# Tuning a nanobody against nicotinate-nucleotide adenylyltransferase

The target is nicotinate-nucleotide adenylyltransferase from Aliagarivorans, an enzyme of NAD biosynthesis.

Target sequence: MQLIFGGSFDPIHQGHIQSALALLAHLNASSVSFIPNALSPLKQRQSLSPESRRALLELSLAPYPALSLDWREVQRGGSSYTVDTLRQLRREQPQQSLVFVMGQDSFNQLRRWREWQQLTDYAHLLVMARPGYQPDYPEPLAQWLAPRKVEQADSLRDSEAGKVYFCQLPPYPVSSTELREACAAGNWQWASDYLSAEVVNYIQQQGLYQGSA

Starting nanobody (VHH): EVQLQASGGGLVQAGGSLRLSCAASGRTFSFYNMAWFRQAPGKEREFVTAIRSYDGSTSYTDSVKGRFTISRDNAKNTVYLEMNSLKPEDTAVYYCATGFPFFGPPSRYEKFVNYWGQGTQVTVSS

Structure prediction before any mutation:
Amino acid sequence: MQLIFGGSFDPIHQGHIQSALALLAHLNASSVSFIPNALSPLKQRQSLSPESRRALLELSLAPYPALSLDWREVQRGGSSYTVDTLRQLRREQPQQSLVFVMGQDSFNQLRRWREWQQLTDYAHLLVMARPGYQPDYPEPLAQWLAPRKVEQADSLRDSEAGKVYFCQLPPYPVSSTELREACAAGNWQWASDYLSAEVVNYIQQQGLYQGSA
Amino acid sequence: EVQLQASGGGLVQAGGSLRLSCAASGRTFSFYNMAWFRQAPGKEREFVTAIRSYDGSTSYTDSVKGRFTISRDNAKNTVYLEMNSLKPEDTAVYYCATGFPFFGPPSRYEKFVNYWGQGTQVTVSS
Repeated sequence: MQLIFGGSFDPIHQGHIQSALALLAHLNASSVSFIPNALSPLKQRQSLSPESRRALLELSLAPYPALSLDWREVQRGGSSYTVDTLRQLRREQPQQSLVFVMGQDSFNQLRRWREWQQLTDYAHLLVMARPGYQPDYPEPLAQWLAPRKVEQADSLRDSEAGKVYFCQLPPYPVSSTELREACAAGNWQWASDYLSAEVVNYIQQQGLYQGSA
Repeated sequence: EVQLQASGGGLVQAGGSLRLSCAASGRTFSFYNMAWFRQAPGKEREFVTAIRSYDGSTSYTDSVKGRFTISRDNAKNTVYLEMNSLKPEDTAVYYCATGFPFFGPPSRYEKFVNYWGQGTQVTVSS
């Protein structure tokens, strides 16, 4: 079983890392691949260079052998669609149980994702749900979800794809947006609550996020 | 939602022992970091010890290492604090807490707490 974390990771922080480690243990999975998306042209103007993004991810993941970086979405270029990434991973690993990890807010918007109904043809979905949060999903999402939803993590081991599992995790007290704002304001003591010393030092030495107002 | 019920406090002589319990309820207890904090009279609340639920790893503040032991019974959803060789300096209200795994210096750990239990008084007489 391999877990897949998608997202911007701008920056990656301890919330991402500790959630990945917790899920690795809970699912008794082999590894976690972090697969950063390719940023839109507008977001690229507002974000780090690809080199700086990669460096921060590598520094952040280096202490954790079970966590790895997969740069394919950035290397592929163009629009970053999760269905294309999962299809590629399935072709490379026809027999592997693949679990795509996503947040509750992303799942609430799943219908906006390209070919969202076919995602489970290539992987399981794991939704990091908020404790006590139980929304009524609108159609057609509710109808699509019902036959795919499983209540036990062990059900994800029985097949390579096709299931949706909701897993409740404690809220992490910071977002990447707040961290970018803290770096821009020079609030390094606050940023060091959520980023390692090596990551904070790299951000400072390279002047990352500091030109923003 | 998580509810925490702490018990086991009381009055004890220096060199004595106490066992605190914290019973947790809720749907996500298996992912939570469980911790004990304490607040002595006139002082800020401070970190004492934590156990990470997903791998059982433990951490302790220096002043309690070798004297205090945190443990967890997953079947009962209960965390214990065994306090041995108690000193008057251990006198405090002890709080059970749960939240995200801690990162950075202990002075910042409260930022990762999602829920606090009631305090239980521990008084160590000289």

The site on the target spans a helical face from Q14 to H26, a strand and proline-rich loop from C167 to P173, and a patch from S192 to S196 that includes the acidic D193. All structures and binding effects here are computed predictions, with no experiment behind them.

Each mutant is built on the best design so far, called the template, and compared with it. Swaps are always in the binder.

## CDR2 beside the helical face

The first swap, R52H, changes a CDR2 arginine that only grazes target Q18. Predicted binding is sharply reduced. The mutant cannot be placed reliably on the target, a larger effect than so faint a contact explains.

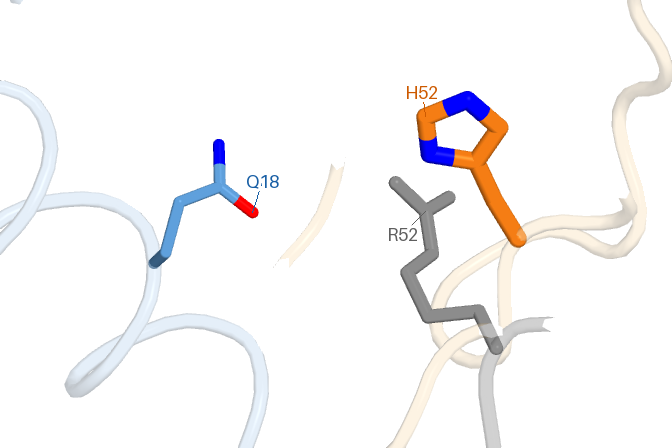
R52H beside target Q18, with the old side chain gray, the new one orange and target residues blue. Only one of the repeated predictions is pictured each time, with dashes for its possible hydrogen bonds; the description keeps to bonds found in a majority of the models.

R52T replaces the same arginine with a small polar residue. This is predicted to destabilize the complex. Threonine makes no lasting contact with the target, and again the contacts offer little explanation.

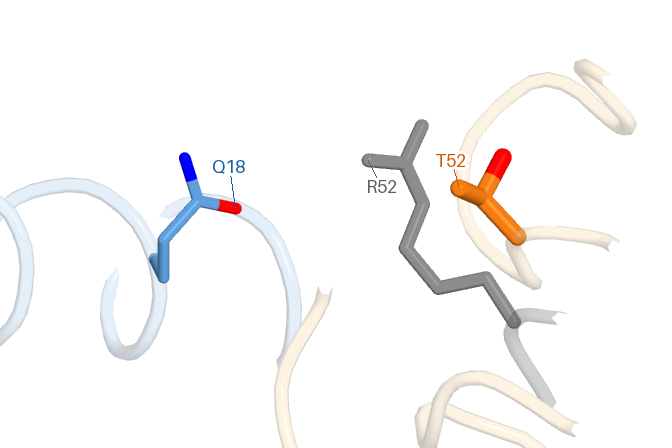
R52T beside target Q18.

## Around the acidic patch and the proline-rich loop

Y32D/R108A/K111W alters a CDR1 tyrosine resting on target P170 and two CDR3 residues that form salt bridges with target D193. The swaps are predicted to destabilize the complex severely, and no dependable pose emerges. Removing two positive charges beside an aspartate is a plausible cause, but the lost tyrosine could matter too.

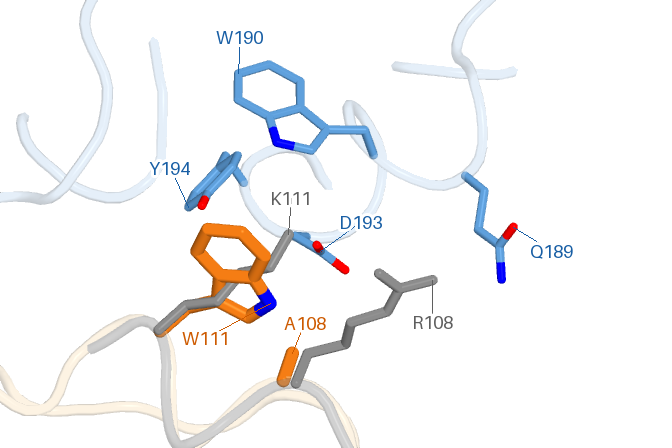
K111W and R108A overlaid on the template's pose, with target Q189, W190, D193 and Y194.

In T28L/R52N/N114L, the original residues touch target Q168 from CDR1, graze Q18 from CDR2 and hydrogen-bond to the P171 backbone from CDR3, respectively. Predicted binding is essentially unchanged, and the template stays. L28 skims target Q168, N52 has no stable partner, and L114 lies against target P170. Elsewhere, binder R108 gains a hydrogen bond to target S192 while binder F100 loses target Q18, so gains and losses may cancel.

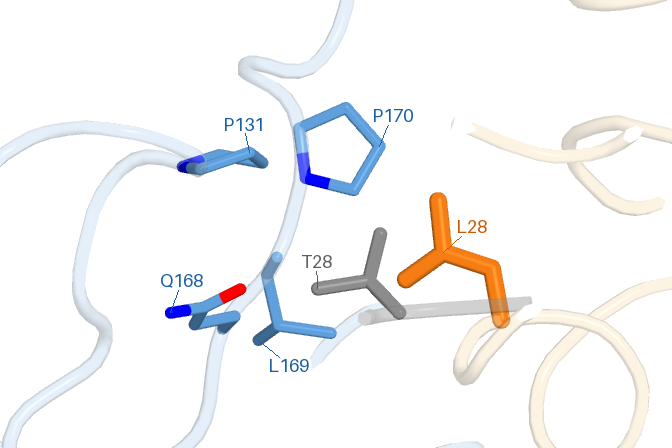
T28L with target P131, Q168, L169 and P170.

P101T replaces a CDR3 proline that just reaches target Q18. Predicted binding is reduced. Threonine does settle against target Q18 and Y172, but binder F112 loses target Y172 and P173. The new contacts may not repay that loss or the cost of partly burying a hydroxyl.

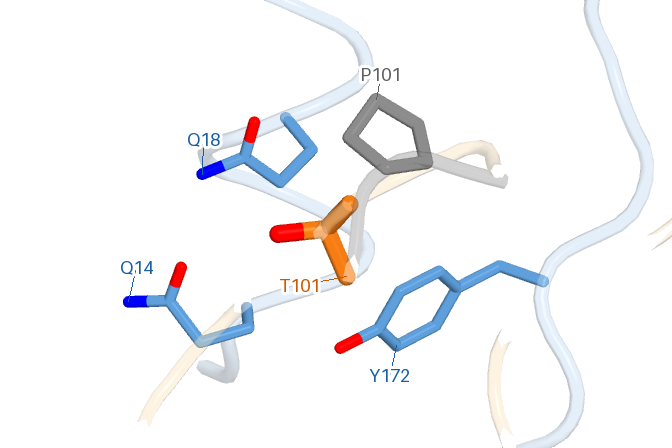
P101T with target Q14, Q18 and Y172.

## The binder's aromatic residues and their flanks

T28D/F31I/F100K changes the threonine beside target Q168 and two phenylalanines. F31 in CDR1 contacts target A22, H26, C167 and L169, while F100 in CDR3 contacts target G15, Q18, S19, P170 and Y172. Predicted binding is greatly reduced, leaving no trustworthy pose. Both rings link the target's helix to its strand or loop, so their loss is a likely cause, though no single swap can be blamed.

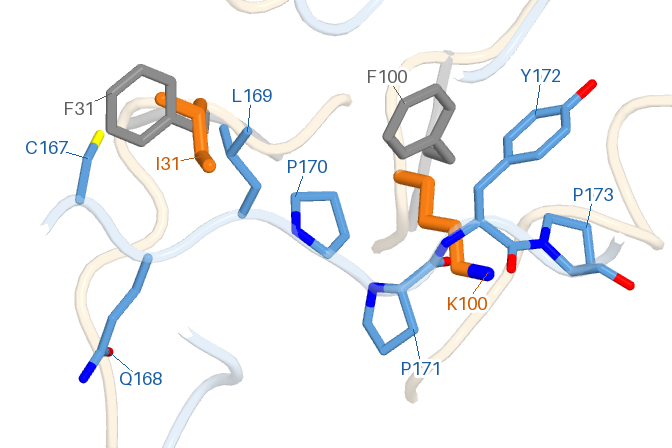
F31I and F100K overlaid on the template's pose, with target C167 through P173.

Y32M changes only the tyrosine on target P170. It is predicted to destabilize the complex strongly. Methionine finds no lasting contact, suggesting that a flexible hydrophobic chain cannot reproduce the stacking of a flat ring on proline.

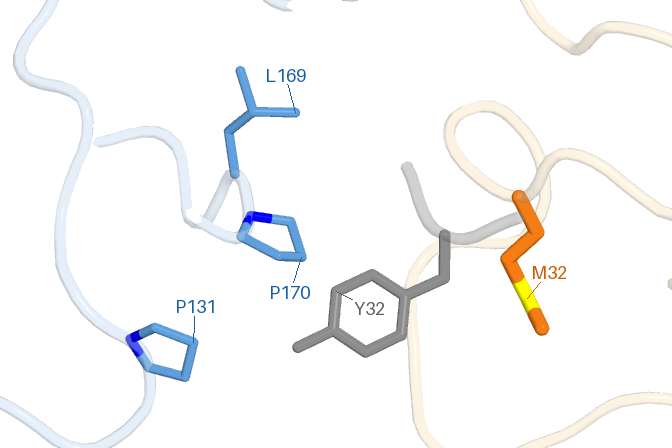
Y32M with target P131, L169 and P170.

N114W puts tryptophan where asparagine hydrogen-bonds to the backbone of target P171. The result is reduced predicted binding. The indole lies on target L169 and P170, but the hydrogen bond disappears and binder F100 loses target P170. The bulky ring may compete for surface already in use.

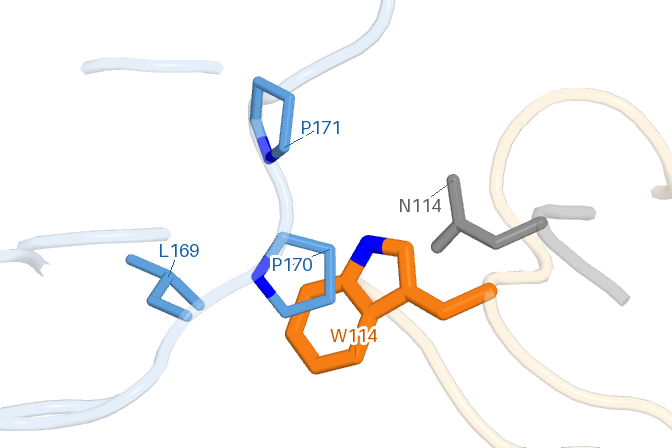
N114W with target L169, P170 and P171.

F31H/F103I/R108L replaces the CDR1 ring between the target's helix and strand, a CDR3 ring on target Q14 and D193 through S196, and the arginine paired with target D193. Predicted binding falls steeply, and the pose becomes uncertain. A more polar ring, a smaller hydrophobic side chain and a missing charge could each contribute.

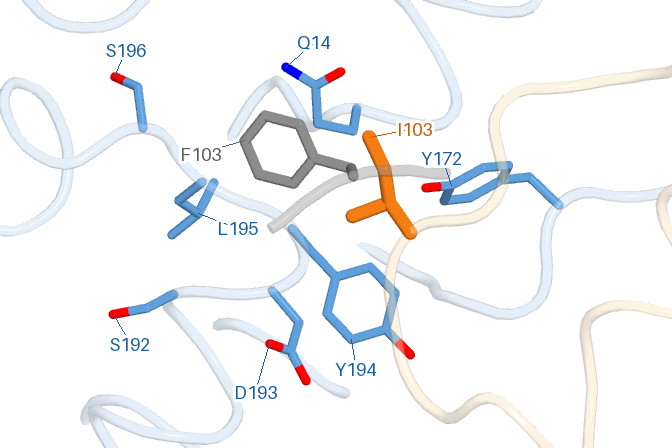
F103I with target Q14, Y172 and S192 through S196.

With T28I, the threonine against target Q168 becomes a nonpolar residue that is similarly branched. The swap is predicted to destabilize the complex. Isoleucine holds no persistent contact with the target, so its extra hydrophobic surface probably goes unused.

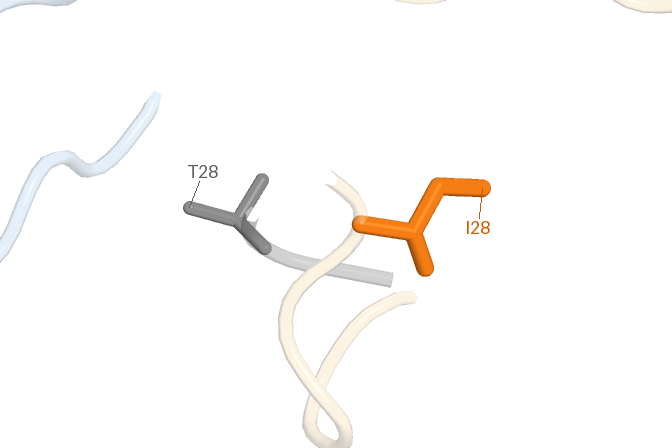
T28I with the old binder overlaid on the new pose, and no target residue near enough to draw.

## CDR3 between the helix and the acidic patch

T28D/F103W/N114D changes the threonine at target Q168, the phenylalanine on target Q14 and D193 through S196, and the asparagine bonded to the backbone of target P171. Predicted binding is improved, and this mutant becomes the template. W103 keeps the old ring's partners, adds target Q18 and hydrogen-bonds to the backbone of target D193. D28 only brushes target Q168, D114 has no regular partner, and binder R108 loses its salt bridge. The larger indole, with an NH donor that phenylalanine lacks, is a plausible contributor, but the three swaps cannot be separated here.

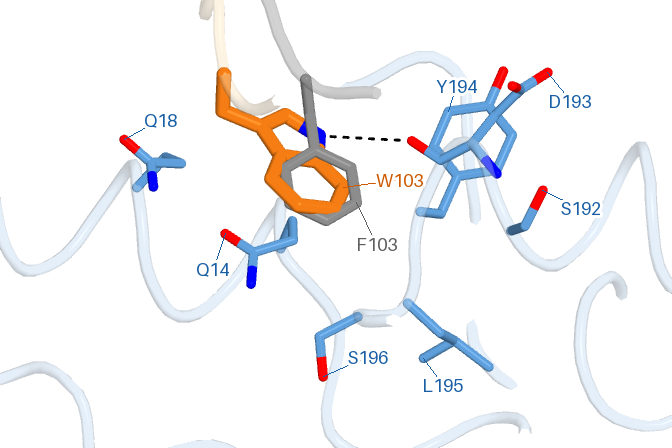
F103W with target Q14, Q18 and S192 through S196.

W103I exchanges that tryptophan, which spans the helix and the acidic patch, for a branched aliphatic residue. A large destabilization of the complex is predicted. Isoleucine retains target Q14 and Q18 but loses D193 through S196, along with the hydrogen bond. Binder R108 regains its salt bridge, which apparently cannot make up for a broad ring on this patch.

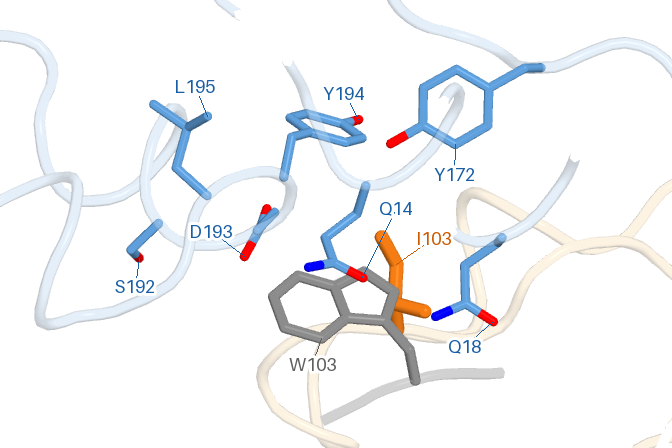
W103I with target Q14, Q18, Y172 and S192 through L195.

F100E introduces glutamate in place of the ring that now contacts target Q18, S19, A22, P170 and Y172. Predicted binding is much reduced, with no reliable placement. Burying a charge against this uncharged surface is probably costly, in keeping with the earlier mutant that carried lysine here.

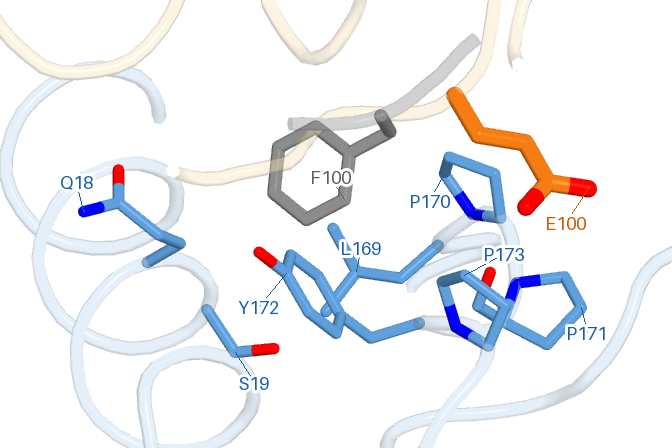
F100E with target Q18, S19 and L169 through P173.

F112G removes a CDR3 side chain that leans on target Y194. This is predicted to destabilize the complex markedly. Glycine keeps no hold on the target, and binder P101 loses target Y172. The missing aromatic contact and a more flexible loop may both play a part.

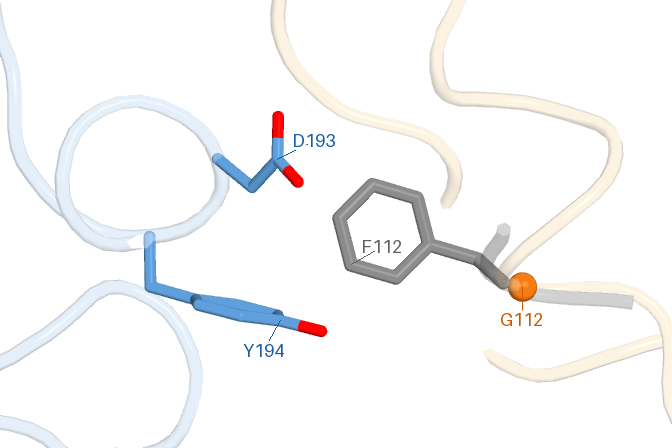
F112G with target D193 and Y194.

## CDR3 along target P171 and Y172

D114N returns an aspartate with no consistent target contact to the original asparagine. The swap is predicted to stabilize the complex, giving a new template that keeps T28D and F103W. N114 rests against target P171, although its original hydrogen bond is not seen, and binder F112 regains target P173. A neutral amide likely suits this proline-rich loop better than a carboxylate.

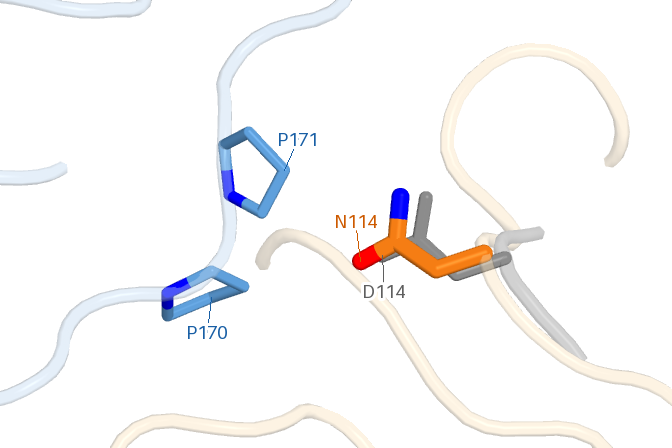
D114N with target P170 and P171.

P101L places leucine where the template's proline lightly touches target P170. Predicted binding improves, and the swap is carried forward. Leucine fits against target Q18, Y172 and Y194. It reaches a tyrosine that threonine did not and has no hydroxyl to bury, so it probably fills this aromatic-lined space better.

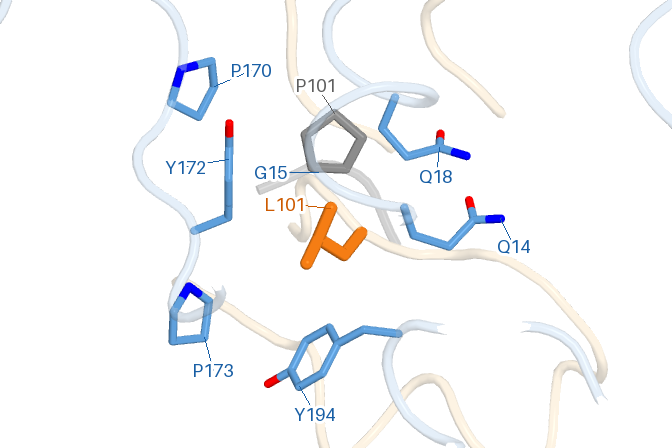
P101L with target Q14, G15, Q18, P170, Y172, P173 and Y194.

L101G takes away the side chain lying against target Q18, Y172 and Y194. Predicted binding is reduced. The glycine backbone hydrogen-bonds to target Y172, but that seems too little to replace leucine's nonpolar packing.

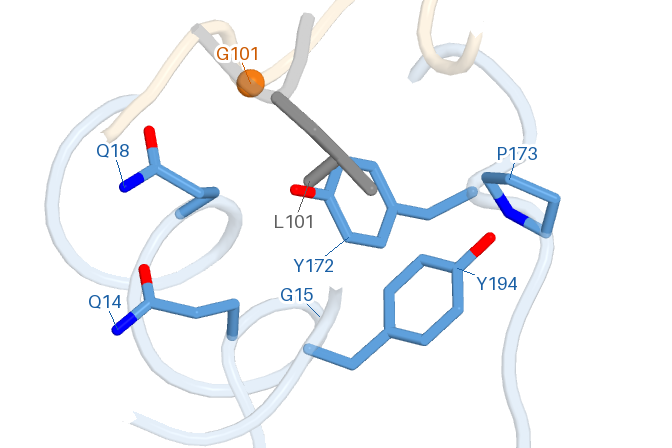
L101G with target Q14, G15, Q18, Y172, P173 and Y194.

## The interface as a whole

The best design is T28D/P101L/F103W. Its predicted binding is greatly improved over the start, and its interface is modelled with confidence.

Final nanobody: EVQLQASGGGLVQAGGSLRLSCAASGRDFSFYNMAWFRQAPGKEREFVTAIRSYDGSTSYTDSVKGRFTISRDNAKNTVYLEMNSLKPEDTAVYYCATGFLFWGPPSRYEKFVNYWGQGTQVTVSS

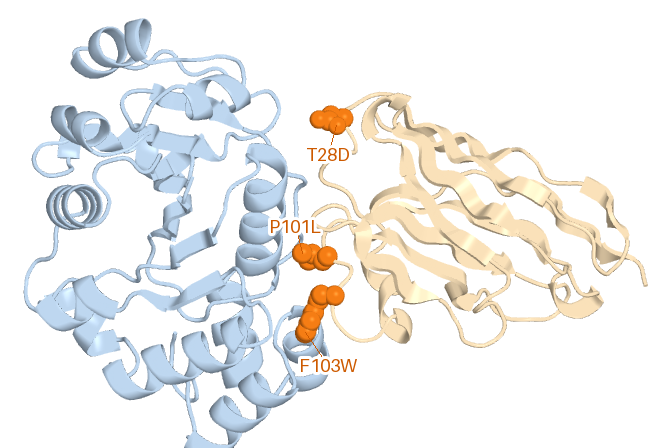
The final complex, with the target pale blue, the binder pale orange and the side chains that differ from the start as orange spheres.

The predictions favor a binder that covers this site with aromatic side chains. Binder F31 and F100 bridge the target's helix and its strand and loop, Y32 rests on target P170, and F112 meets target Y194. Position 103 does best with tryptophan, which covers target D193 through S196 and bonds to the backbone there. Position 101 favors a nonpolar side chain such as leucine, long enough to reach both target Y172 and Y194.

At the edges, the predictions favor asparagine over aspartate or tryptophan at binder position 114. K111 keeps a salt bridge with target D193 and R108 bonds to the backbone of target S192, though neither is tested alone, and the same is true of D28. Arginine remains the safer choice at position 52, for reasons the contacts leave open. The changes to avoid are trading the interface rings for smaller or aliphatic side chains, placing a charge at position 100, and putting glycine or a small polar residue at position 101.